# Designing a minibinder against a lasso peptide biosynthesis B2 protein

The target is the lasso peptide biosynthesis B2 protein from Cohnella.

Target sequence: MTARGWIAFWRRPREKRKLMLEALVFLAWARVMKLLPFSRLKLTFGQPMAETARVHDLAQERLIRGISEAVRVMSRHTLWESQCLVQALAARRMLERRHLDSTLYLGTAKDKMGNLIAHAWLRSGTIYLTGGQERLLFTTVACFGSEREAVGK

Starting binder: DRERQERLERKIERLEERYREVKRFMNEFERSGEPMTPEELEEFERMVEQVLDQLDIIYELFNQ

Predicted starting complex, target first:
Amino acid sequence: MTARGWIAFWRRPREKRKLMLEALVFLAWARVMKLLPFSRLKLTFGQPMAETARVHDLAQERLIRGISEAVRVMSRHTLWESQCLVQALAARRMLERRHLDSTLYLGTAKDKMGNLIAHAWLRSGTIYLTGGQERLLFTTVACFGSEREAVGK
Amino acid sequence: DRERQERLERKIERLEERYREVKRFMNEFERSGEPMTPEELEEFERMVEQVLDQLDIIYELFNQ
Repeated sequence: MTARGWIAFWRRPREKRKLMLEALVFLAWARVMKLLPFSRLKLTFGQPMAETARVHDLAQERLIRGISEAVRVMSRHTLWESQCLVQALAARRMLERRHLDSTLYLGTAKDKMGNLIAHAWLRSGTIYLTGGQERLLFTTVACFGSEREAVGK
Repeated sequence: DRERQERLERKIERLEERYREVKRFMNEFERSGEPMTPEELEEFERMVEQVLDQLDIIYELFNQ
């Protein structure tokens, strides 16, 4: 890490620094999980075709946005296509640890050359944590809703 | 090469249609508020399994 990178890291608020370190751990974890065959990996994605509610309060919103930023900032050192699924899995794990539900989306599109490409993005409430900016270019082909621990109902 | 691309495109189009079919099925029950019958639940599960079985196609796209 360069001297400027180290200074920039320590200038951030403590809570953000903690999220960045956690994001790094779970990005590494998610990359290892991607070594699994897809038939087994997809079993960890959540409930097939389920979508979680599009609601959350202000405190949850701030935390969700903090997780999103931490994952995005820390992911810049991986291949971009692996990064989208890896980023989504890492962010989802961080949300699960805080009992926040989320929906993972998988989609397809064609690039400028006409080649088929895939994308993954993650939503919690109304916030897209990873991959949300590009999602409108893709056609959704699957989604997976996480299970949250119910507190009532 | 080009033939492989065309076969992949057709498989993805089918996957997209299966996805839309599942979502239409779910939306009908969400709007009505009525629970699925056992027969409807079995059909829903079969439709979902079709989507899951075809997802291996797009995983290759994540790795290219």

All structures and outcomes here are computed by a structural model: plausible, but untested by experiment.

## The first helix and its neighbours

What does E9->K + L15->V + E16->A do to the starting design? Binder E9 forms a salt bridge with target K110, L15 rests on target V141, and E16 hydrogen-bonds to target T108. The modelled interaction gets weaker. V15 still reaches V141, but A16 cannot make the hydrogen bond, and K9 puts a positive charge beside K110. Repulsion and lost polar contacts probably share the blame.

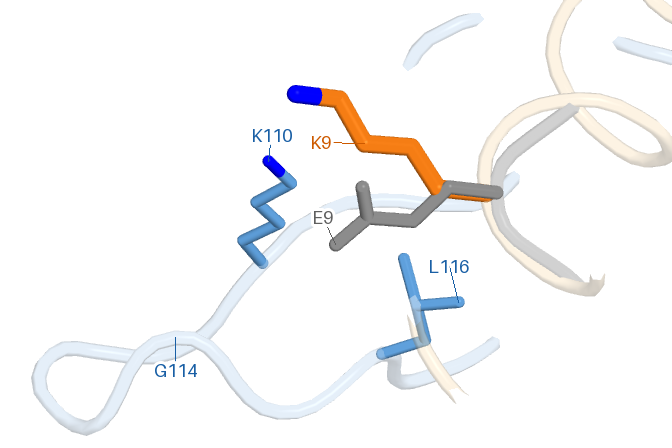
E9->K near target K110, G114 and L116, with the old side chain gray, the new one orange and target residues blue. Throughout, dashed lines are the polar contacts of just the one model drawn; a bond that most other predictions lack is treated as absent in the text.

How does the binder fare with Y19->L + Y59->V? Y19 lies across target M49 and T140 to A142, while Y59 touches target F38 and hydrogen-bonds to the backbone of K34. The variant is predicted to bind far worse. The model cannot place it reliably, so no contacts explain the result, though shrinking both aromatic side chains plausibly removes too much contact surface.

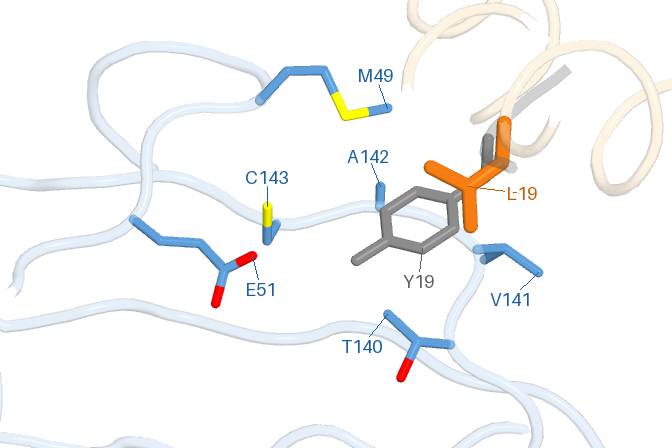
Y19->L beside target M49, E51 and T140 to C143.

What follows from L8->V + M26->Y? Binder L8 leans on target L116, and M26 on target M49. This variant is inferior by the score. V8 keeps its partner, whereas Y26 finds no lasting one. The rigid ring may fit poorly where a flexible methionine lay, although the shorter valine could also contribute.

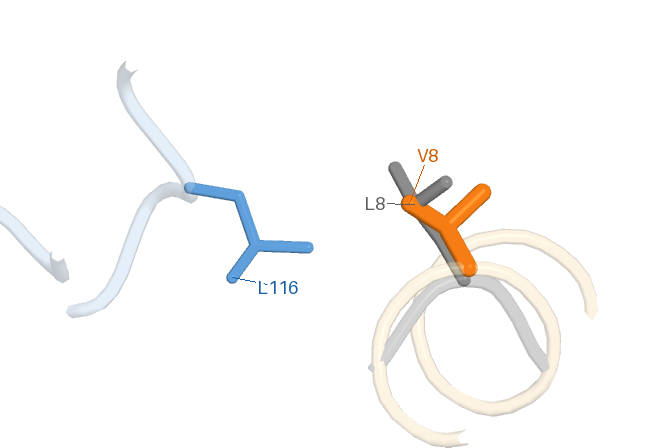
L8->V next to target L116.

What about Y19->W + I58->F + Q64->N? Y19 covers the target patch around M49 and V141, I58 touches target T108 and V141, and Q64 hydrogen-bonds to the backbone of target L116. Predicted binding is worse. Both new rings reach more of the target, and W19 hydrogen-bonds to the T140 backbone. However, N64 disengages, and binder E16 loses its bond to T108. The extra bulk may disturb neighbouring contacts.

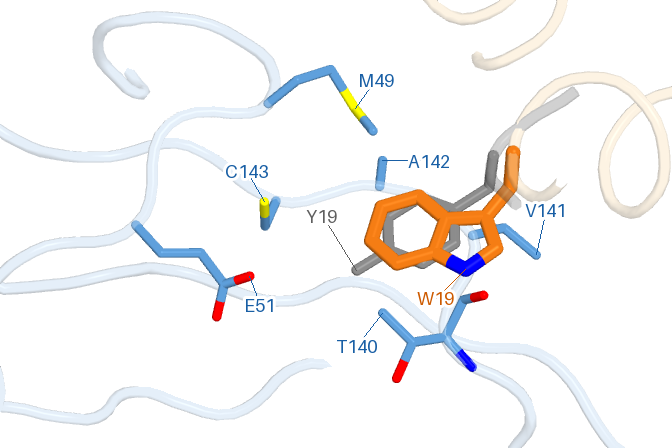
Y19->W against target M49, E51 and T140 to C143.

## The second helix and the tail

How does the interface respond to D56->L + F62->R? Binder D56 only skims target F38, S39 and K42, while F62 sits in a pocket lined by target C84, L85, L106 and A118 to A120. The modelled interaction weakens. L56 meets F38, but R62 merely grazes A118. A charged side chain probably suits this largely hydrophobic pocket poorly.

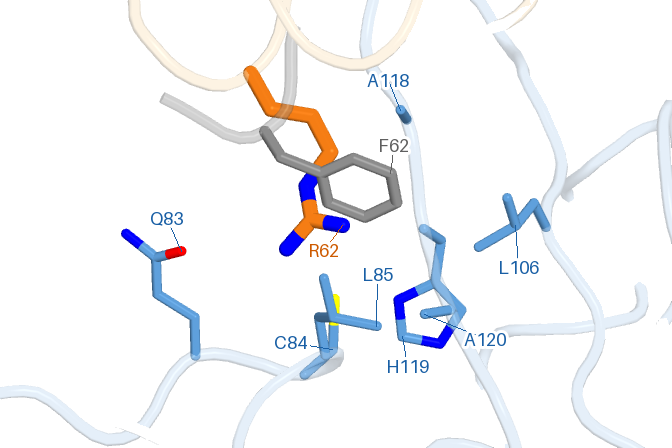
F62->R by target Q83 to L85, L106 and A118 to A120.

What comes of K23->D + I58->V + F62->W? Binder K23 makes a salt bridge with target E51, I58 contacts target T108 and V141, and F62 fills the pocket. The variant is far inferior by the score, and its position on the target is uncertain. Aspartate could repel E51 and tryptophan could crowd the pocket, but neither idea can be checked against contacts.

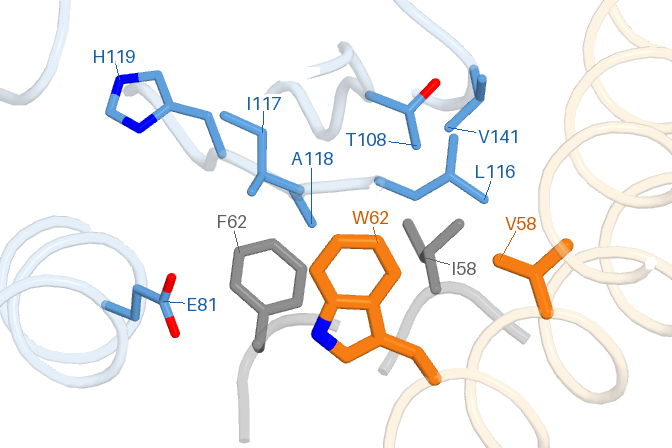
F62->W + I58->V laid onto the earlier design's pose, near target T108, L116 to H119 and V141.

What happens with L52->I + Y59->Q? Binder L52 touches target P48 and F144, and its backbone hydrogen-bonds to target K42; Y59 contacts target K34 and F38. The modelled interaction gets stronger, and this variant becomes the running best. I52 keeps the old contacts and also lies against K42. Q59 gives up K34 but stays on F38, while binder D56 now meets S39 and F62 reaches F38. The helix may seat better, though neither substitution can be credited alone.

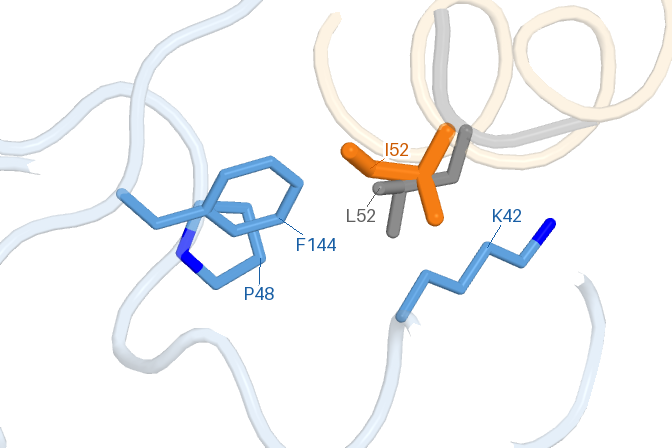
L52->I among target K42, P48 and F144.

With I52 and Q59 carried forward, what does D56->M + Q64->L do? D56 now touches target S39 and forms a salt bridge with K42, and Q64 bonds to the target L116 backbone. Predicted binding falls sharply. M56 lies along F38, S39 and K42, but L64 only brushes K34, and binder F62 loses F38. The new nonpolar contact apparently cannot replace the salt bridge and the tail's hydrogen bond.

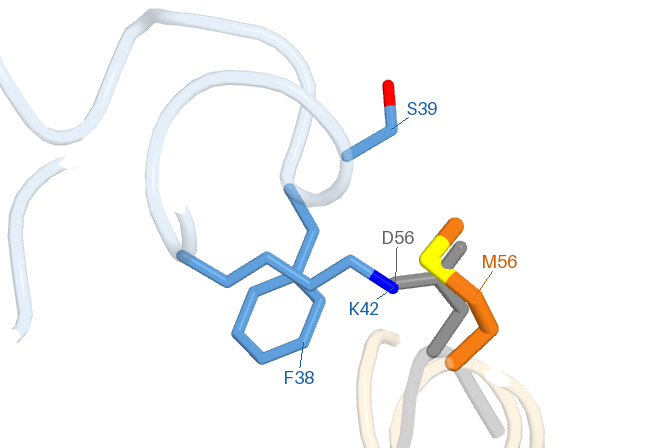
D56->M beside target F38, S39 and K42.

How does Y19->F + D56->V + F62->L turn out? Y19 spans target M49 and T140 to A142, D56 pairs with target K42, and F62 occupies the pocket. This variant is predicted to bind much worse. F19 retains the tyrosine's contacts, but V56 cannot form the salt bridge, and L62 holds only A118 and H119. Binder I52 also loses its backbone bond to K42. The damage seems to lie mainly along the second helix and tail.

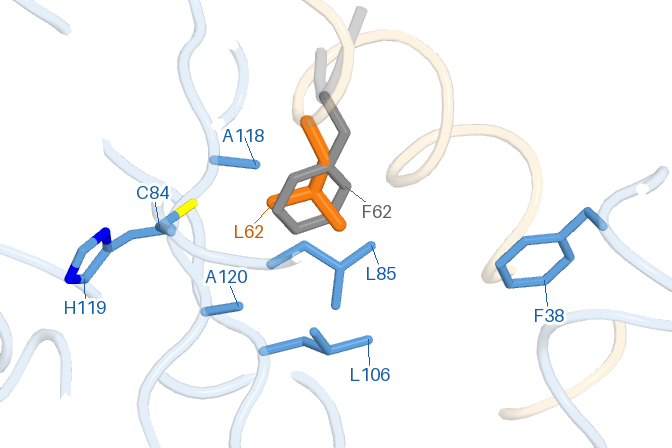
F62->L by target F38, C84, L85, L106 and A118 to A120.

## The rim and the middle of the interface

What is the effect of M26->I + E30->Y? Binder M26 rests on target M49, and E30 has no regular partner on the target. The modelled interaction is about unchanged, so the running best stays. I26 hardly reaches M49, and Y30 makes no lasting contact. Close contact from position 26 therefore appears dispensable.

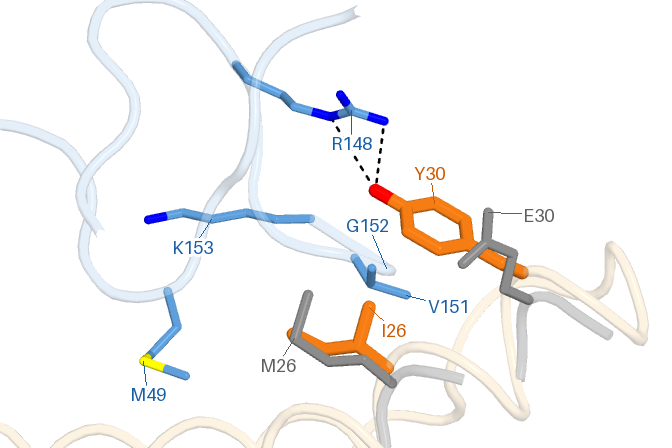
M26->I + E30->Y with target M49, R148 and V151 to K153.

And L15->W + I58->A? Binder L15 contacts target V141, while I58 lies against target F38 and L106. The score is much the same, and neither substitution is kept. W15 adds a hydrogen bond to the V141 backbone, A58 nearly loses touch with the target, and nearby binder L55 and Q59 shift their contacts. Gains and losses may cancel, or both positions may simply be tolerant.

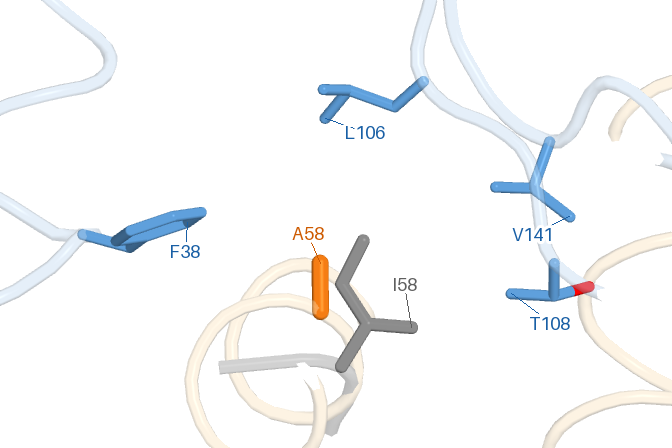
I58->A near target F38, L106, T108 and V141.

Where does M36->R + I52->A + N63->D lead? Binder M36 stays clear of the target, I52 nestles among target K42, P48 and F144, and N63 grazes target K34. The variant is predicted to bind worse. R36 and D63 engage no more than their predecessors, while A52 keeps only the backbone hydrogen bond. The hydrophobic contact lost at 52 is the likeliest cause.

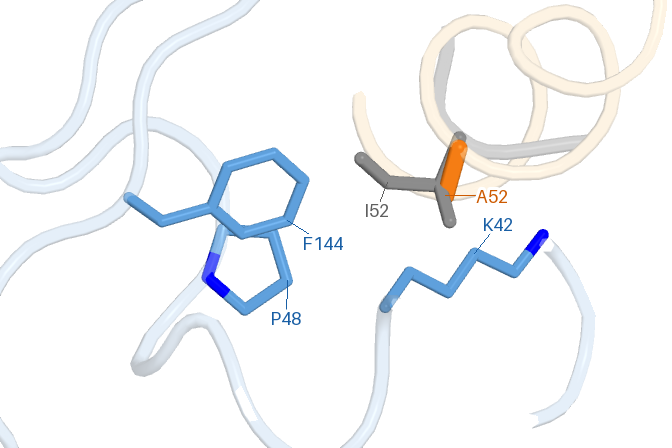
I52->A among target K42, P48 and F144.

What does the pair D56->E + F62->L do? D56 contacts target S39 and K42, and F62 fills the pocket between target F38, L85 and A118. The result is inferior by the score. E56 keeps the negative charge but moves onto F38 without the salt bridge, so side-chain length seems to matter. L62 touches L85, A118 and H119 but no longer F38 or L106, probably leaving the pocket underfilled.

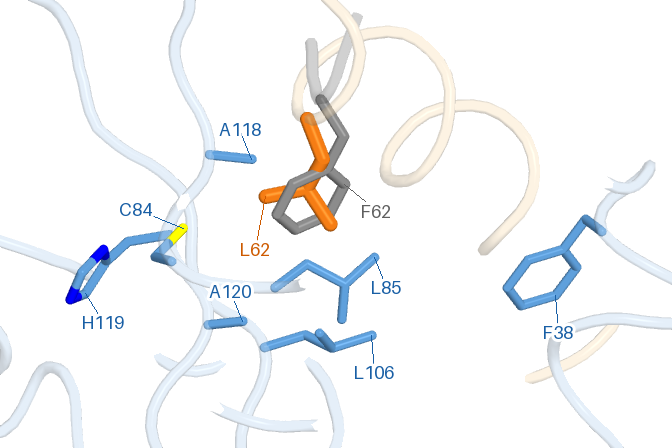
F62->L with target F38, C84, L85, L106 and A118 to A120.

## Contacts with the strand from K110 to A118

What results from E9->A + E16->M + F29->M? Binder E9 contacts target K110 and L116, E16 bonds to target T108 and touches T139, and F29 has no consistent target contact. The modelled interaction gets weaker. M16 keeps T139 without the hydrogen bond, and M29 remains unengaged. A9 scarcely meets L116, which binder L8 and I12 also lose. The start of the helix seems to loosen, perhaps because E16 no longer holds it.

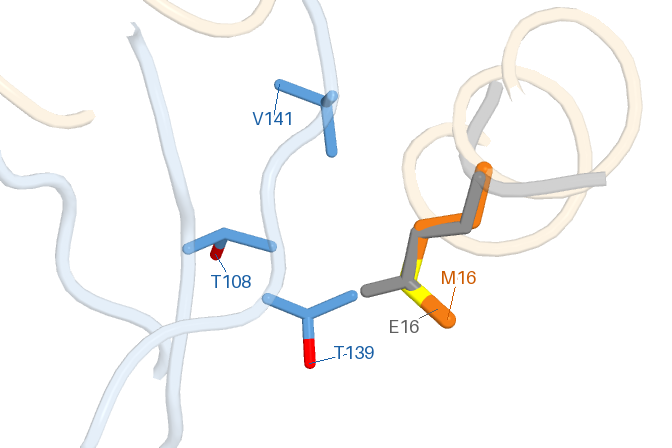
E16->M near target T108, T139 and V141.

How does Q5->T + F62->H fare? Binder Q5 hydrogen-bonds to the backbone of target G114, and F62 sits in the hydrophobic pocket. Predicted binding is far worse, and the model settles on no dependable arrangement. There are no contacts to interpret, but a more polar histidine may leave the pocket without a suitable occupant.

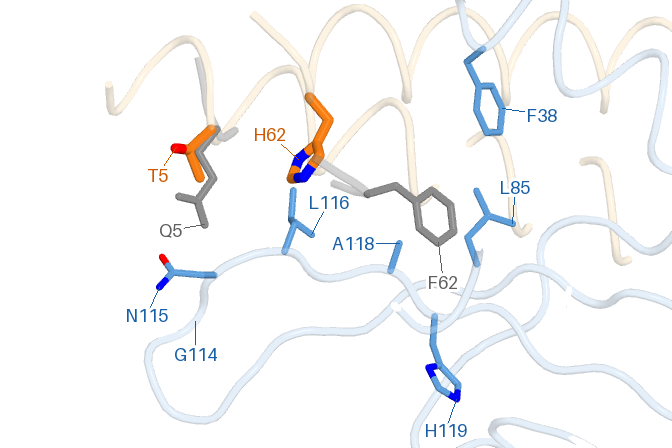
F62->H + Q5->T laid onto the earlier design's pose, near target F38, L85, G114 to L116, A118 and H119.

What changes with L15->M + Q59->E? Binder L15 rests on target V141, and Q59 on target F38. The variant is predicted to bind about as well as the running best, which stays. M15 keeps V141, and E59 adds a hydrogen bond to the F38 backbone, while binder L55 loses F38 and I58 loses L106. These similarly sized replacements seem to trade contacts evenly.

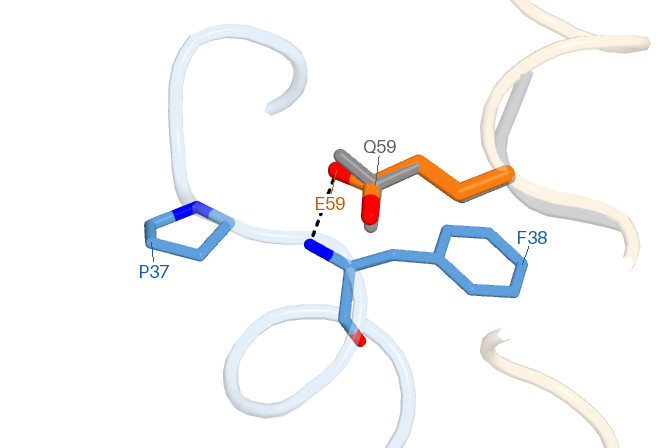
Q59->E beside target P37 and F38.

What about E9->A + E30->R + E49->Q? Binder E9 pairs with target K110 and touches L116, while binder E30 and E49 make no stable target contact. The modelled interaction holds roughly level, and the running best is retained. A9 still meets L116, and R30 and Q49 remain uninvolved. Both the K110 salt bridge and the bond from binder Q5 to G114 disappear, suggesting that neither is essential.

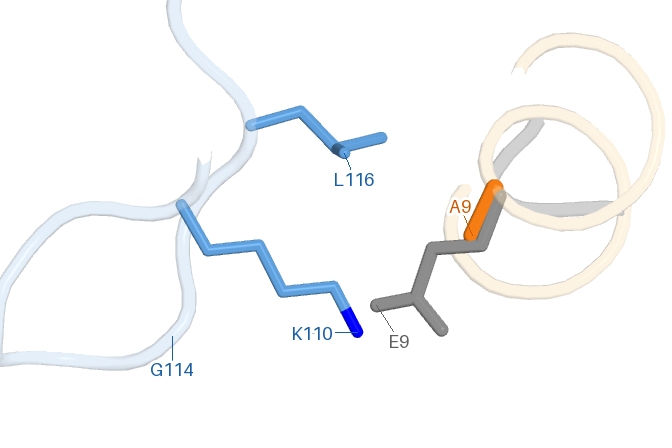
E9->A near target K110, G114 and L116.

What does I52->M + F62->H + Q64->F do? I52 contacts target K42, P48 and F144, F62 occupies the pocket, and Q64 bonds to the target L116 backbone. The variant is predicted to bind better and becomes the running best. M52 keeps the same partners, but the tail rearranges. F64 takes over the pocket, touching F38, L85, L106 and A118, while H62 forms backbone-to-backbone hydrogen bonds with L116 and A118. Histidine probably works here, unlike in the variant with T5, because another phenylalanine fills the pocket, although no variant isolates this effect.

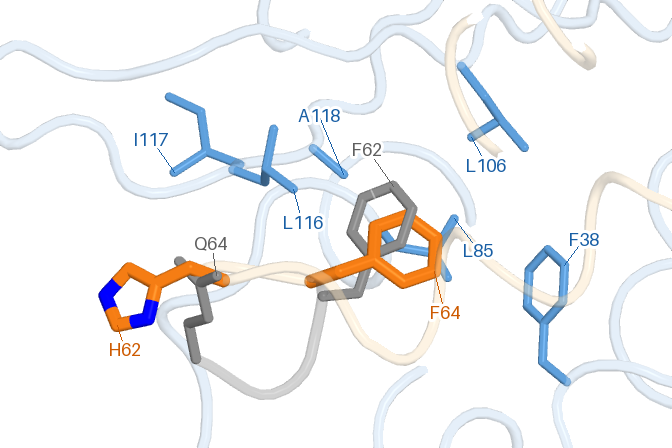
F62->H + Q64->F with the old binder laid onto the new pose, among target F38, L85, L106 and L116 to A118.

With M52, H62 and F64 carried forward, how does L15->I + Y19->G + V51->T fare? Binder L15 touches target V141, Y19 covers target M49 and T140 to A142, and V51 skims the same patch. The modelled interaction becomes much weaker. I15 and T51 change little, but G19 leaves the patch almost bare, and binder Q5, L8 and I12 all lose L116. Glycine both removes the ring and tends to destabilize helices, making it the likeliest culprit.

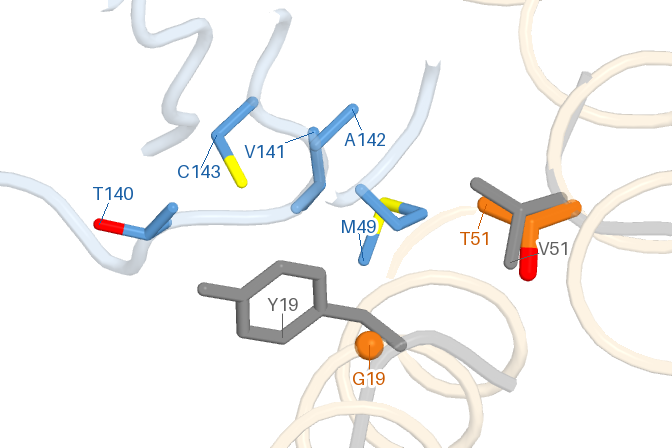
Y19->G + V51->T near target M49 and T140 to C143.

## What the target wants from a binder

The best design overall differs from the start by L52->M + Y59->Q + F62->H + Q64->F. It is predicted to bind better, and the model is confident in its interface.

Final binder: DRERQERLERKIERLEERYREVKRFMNEFERSGEPMTPEELEEFERMVEQVMDQLDIIQELHNF

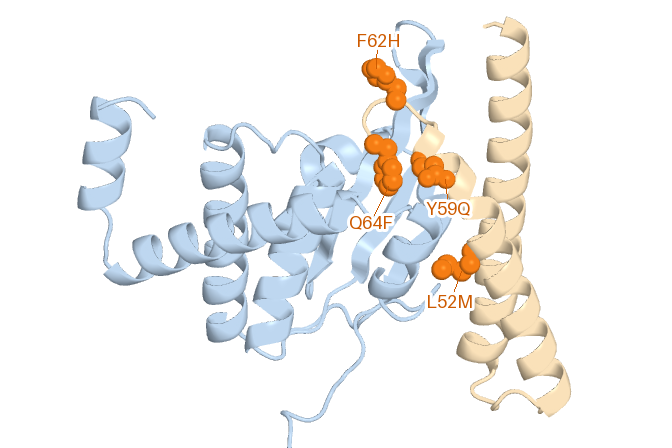
The whole final complex, with the target pale blue, the binder pale orange and side chains that differ from the start as orange spheres.

The predictions favor a phenylalanine in the target pocket around F38, L85, L106 and A118. It can come from binder position 62, or from 64 with H62 pairing along the target's backbone. They also favor a sizeable aliphatic side chain at 52 against target P48 and F144, with L55 nearby, and a short acidic residue at 56 for target K42. Glutamine or glutamate suits 59, beside target F38.

On the first helix, the predictions favor Y19 over target M49 and V141, E16 bonded to target T108, and L8 and I12 against target L116. Every variant replacing Y19 or E16 is inferior by the score, though always with other substitutions present. Binder positions 9, 15, 26, 30, 49 and 58 tolerate at least some change.

The model argues against leaving the pocket without its phenylalanine, cutting back the side chains at 19 or 52, and trading polar contacts at 16 or 56 for hydrophobic bulk. Like charges facing target K110 or E51 also look best avoided.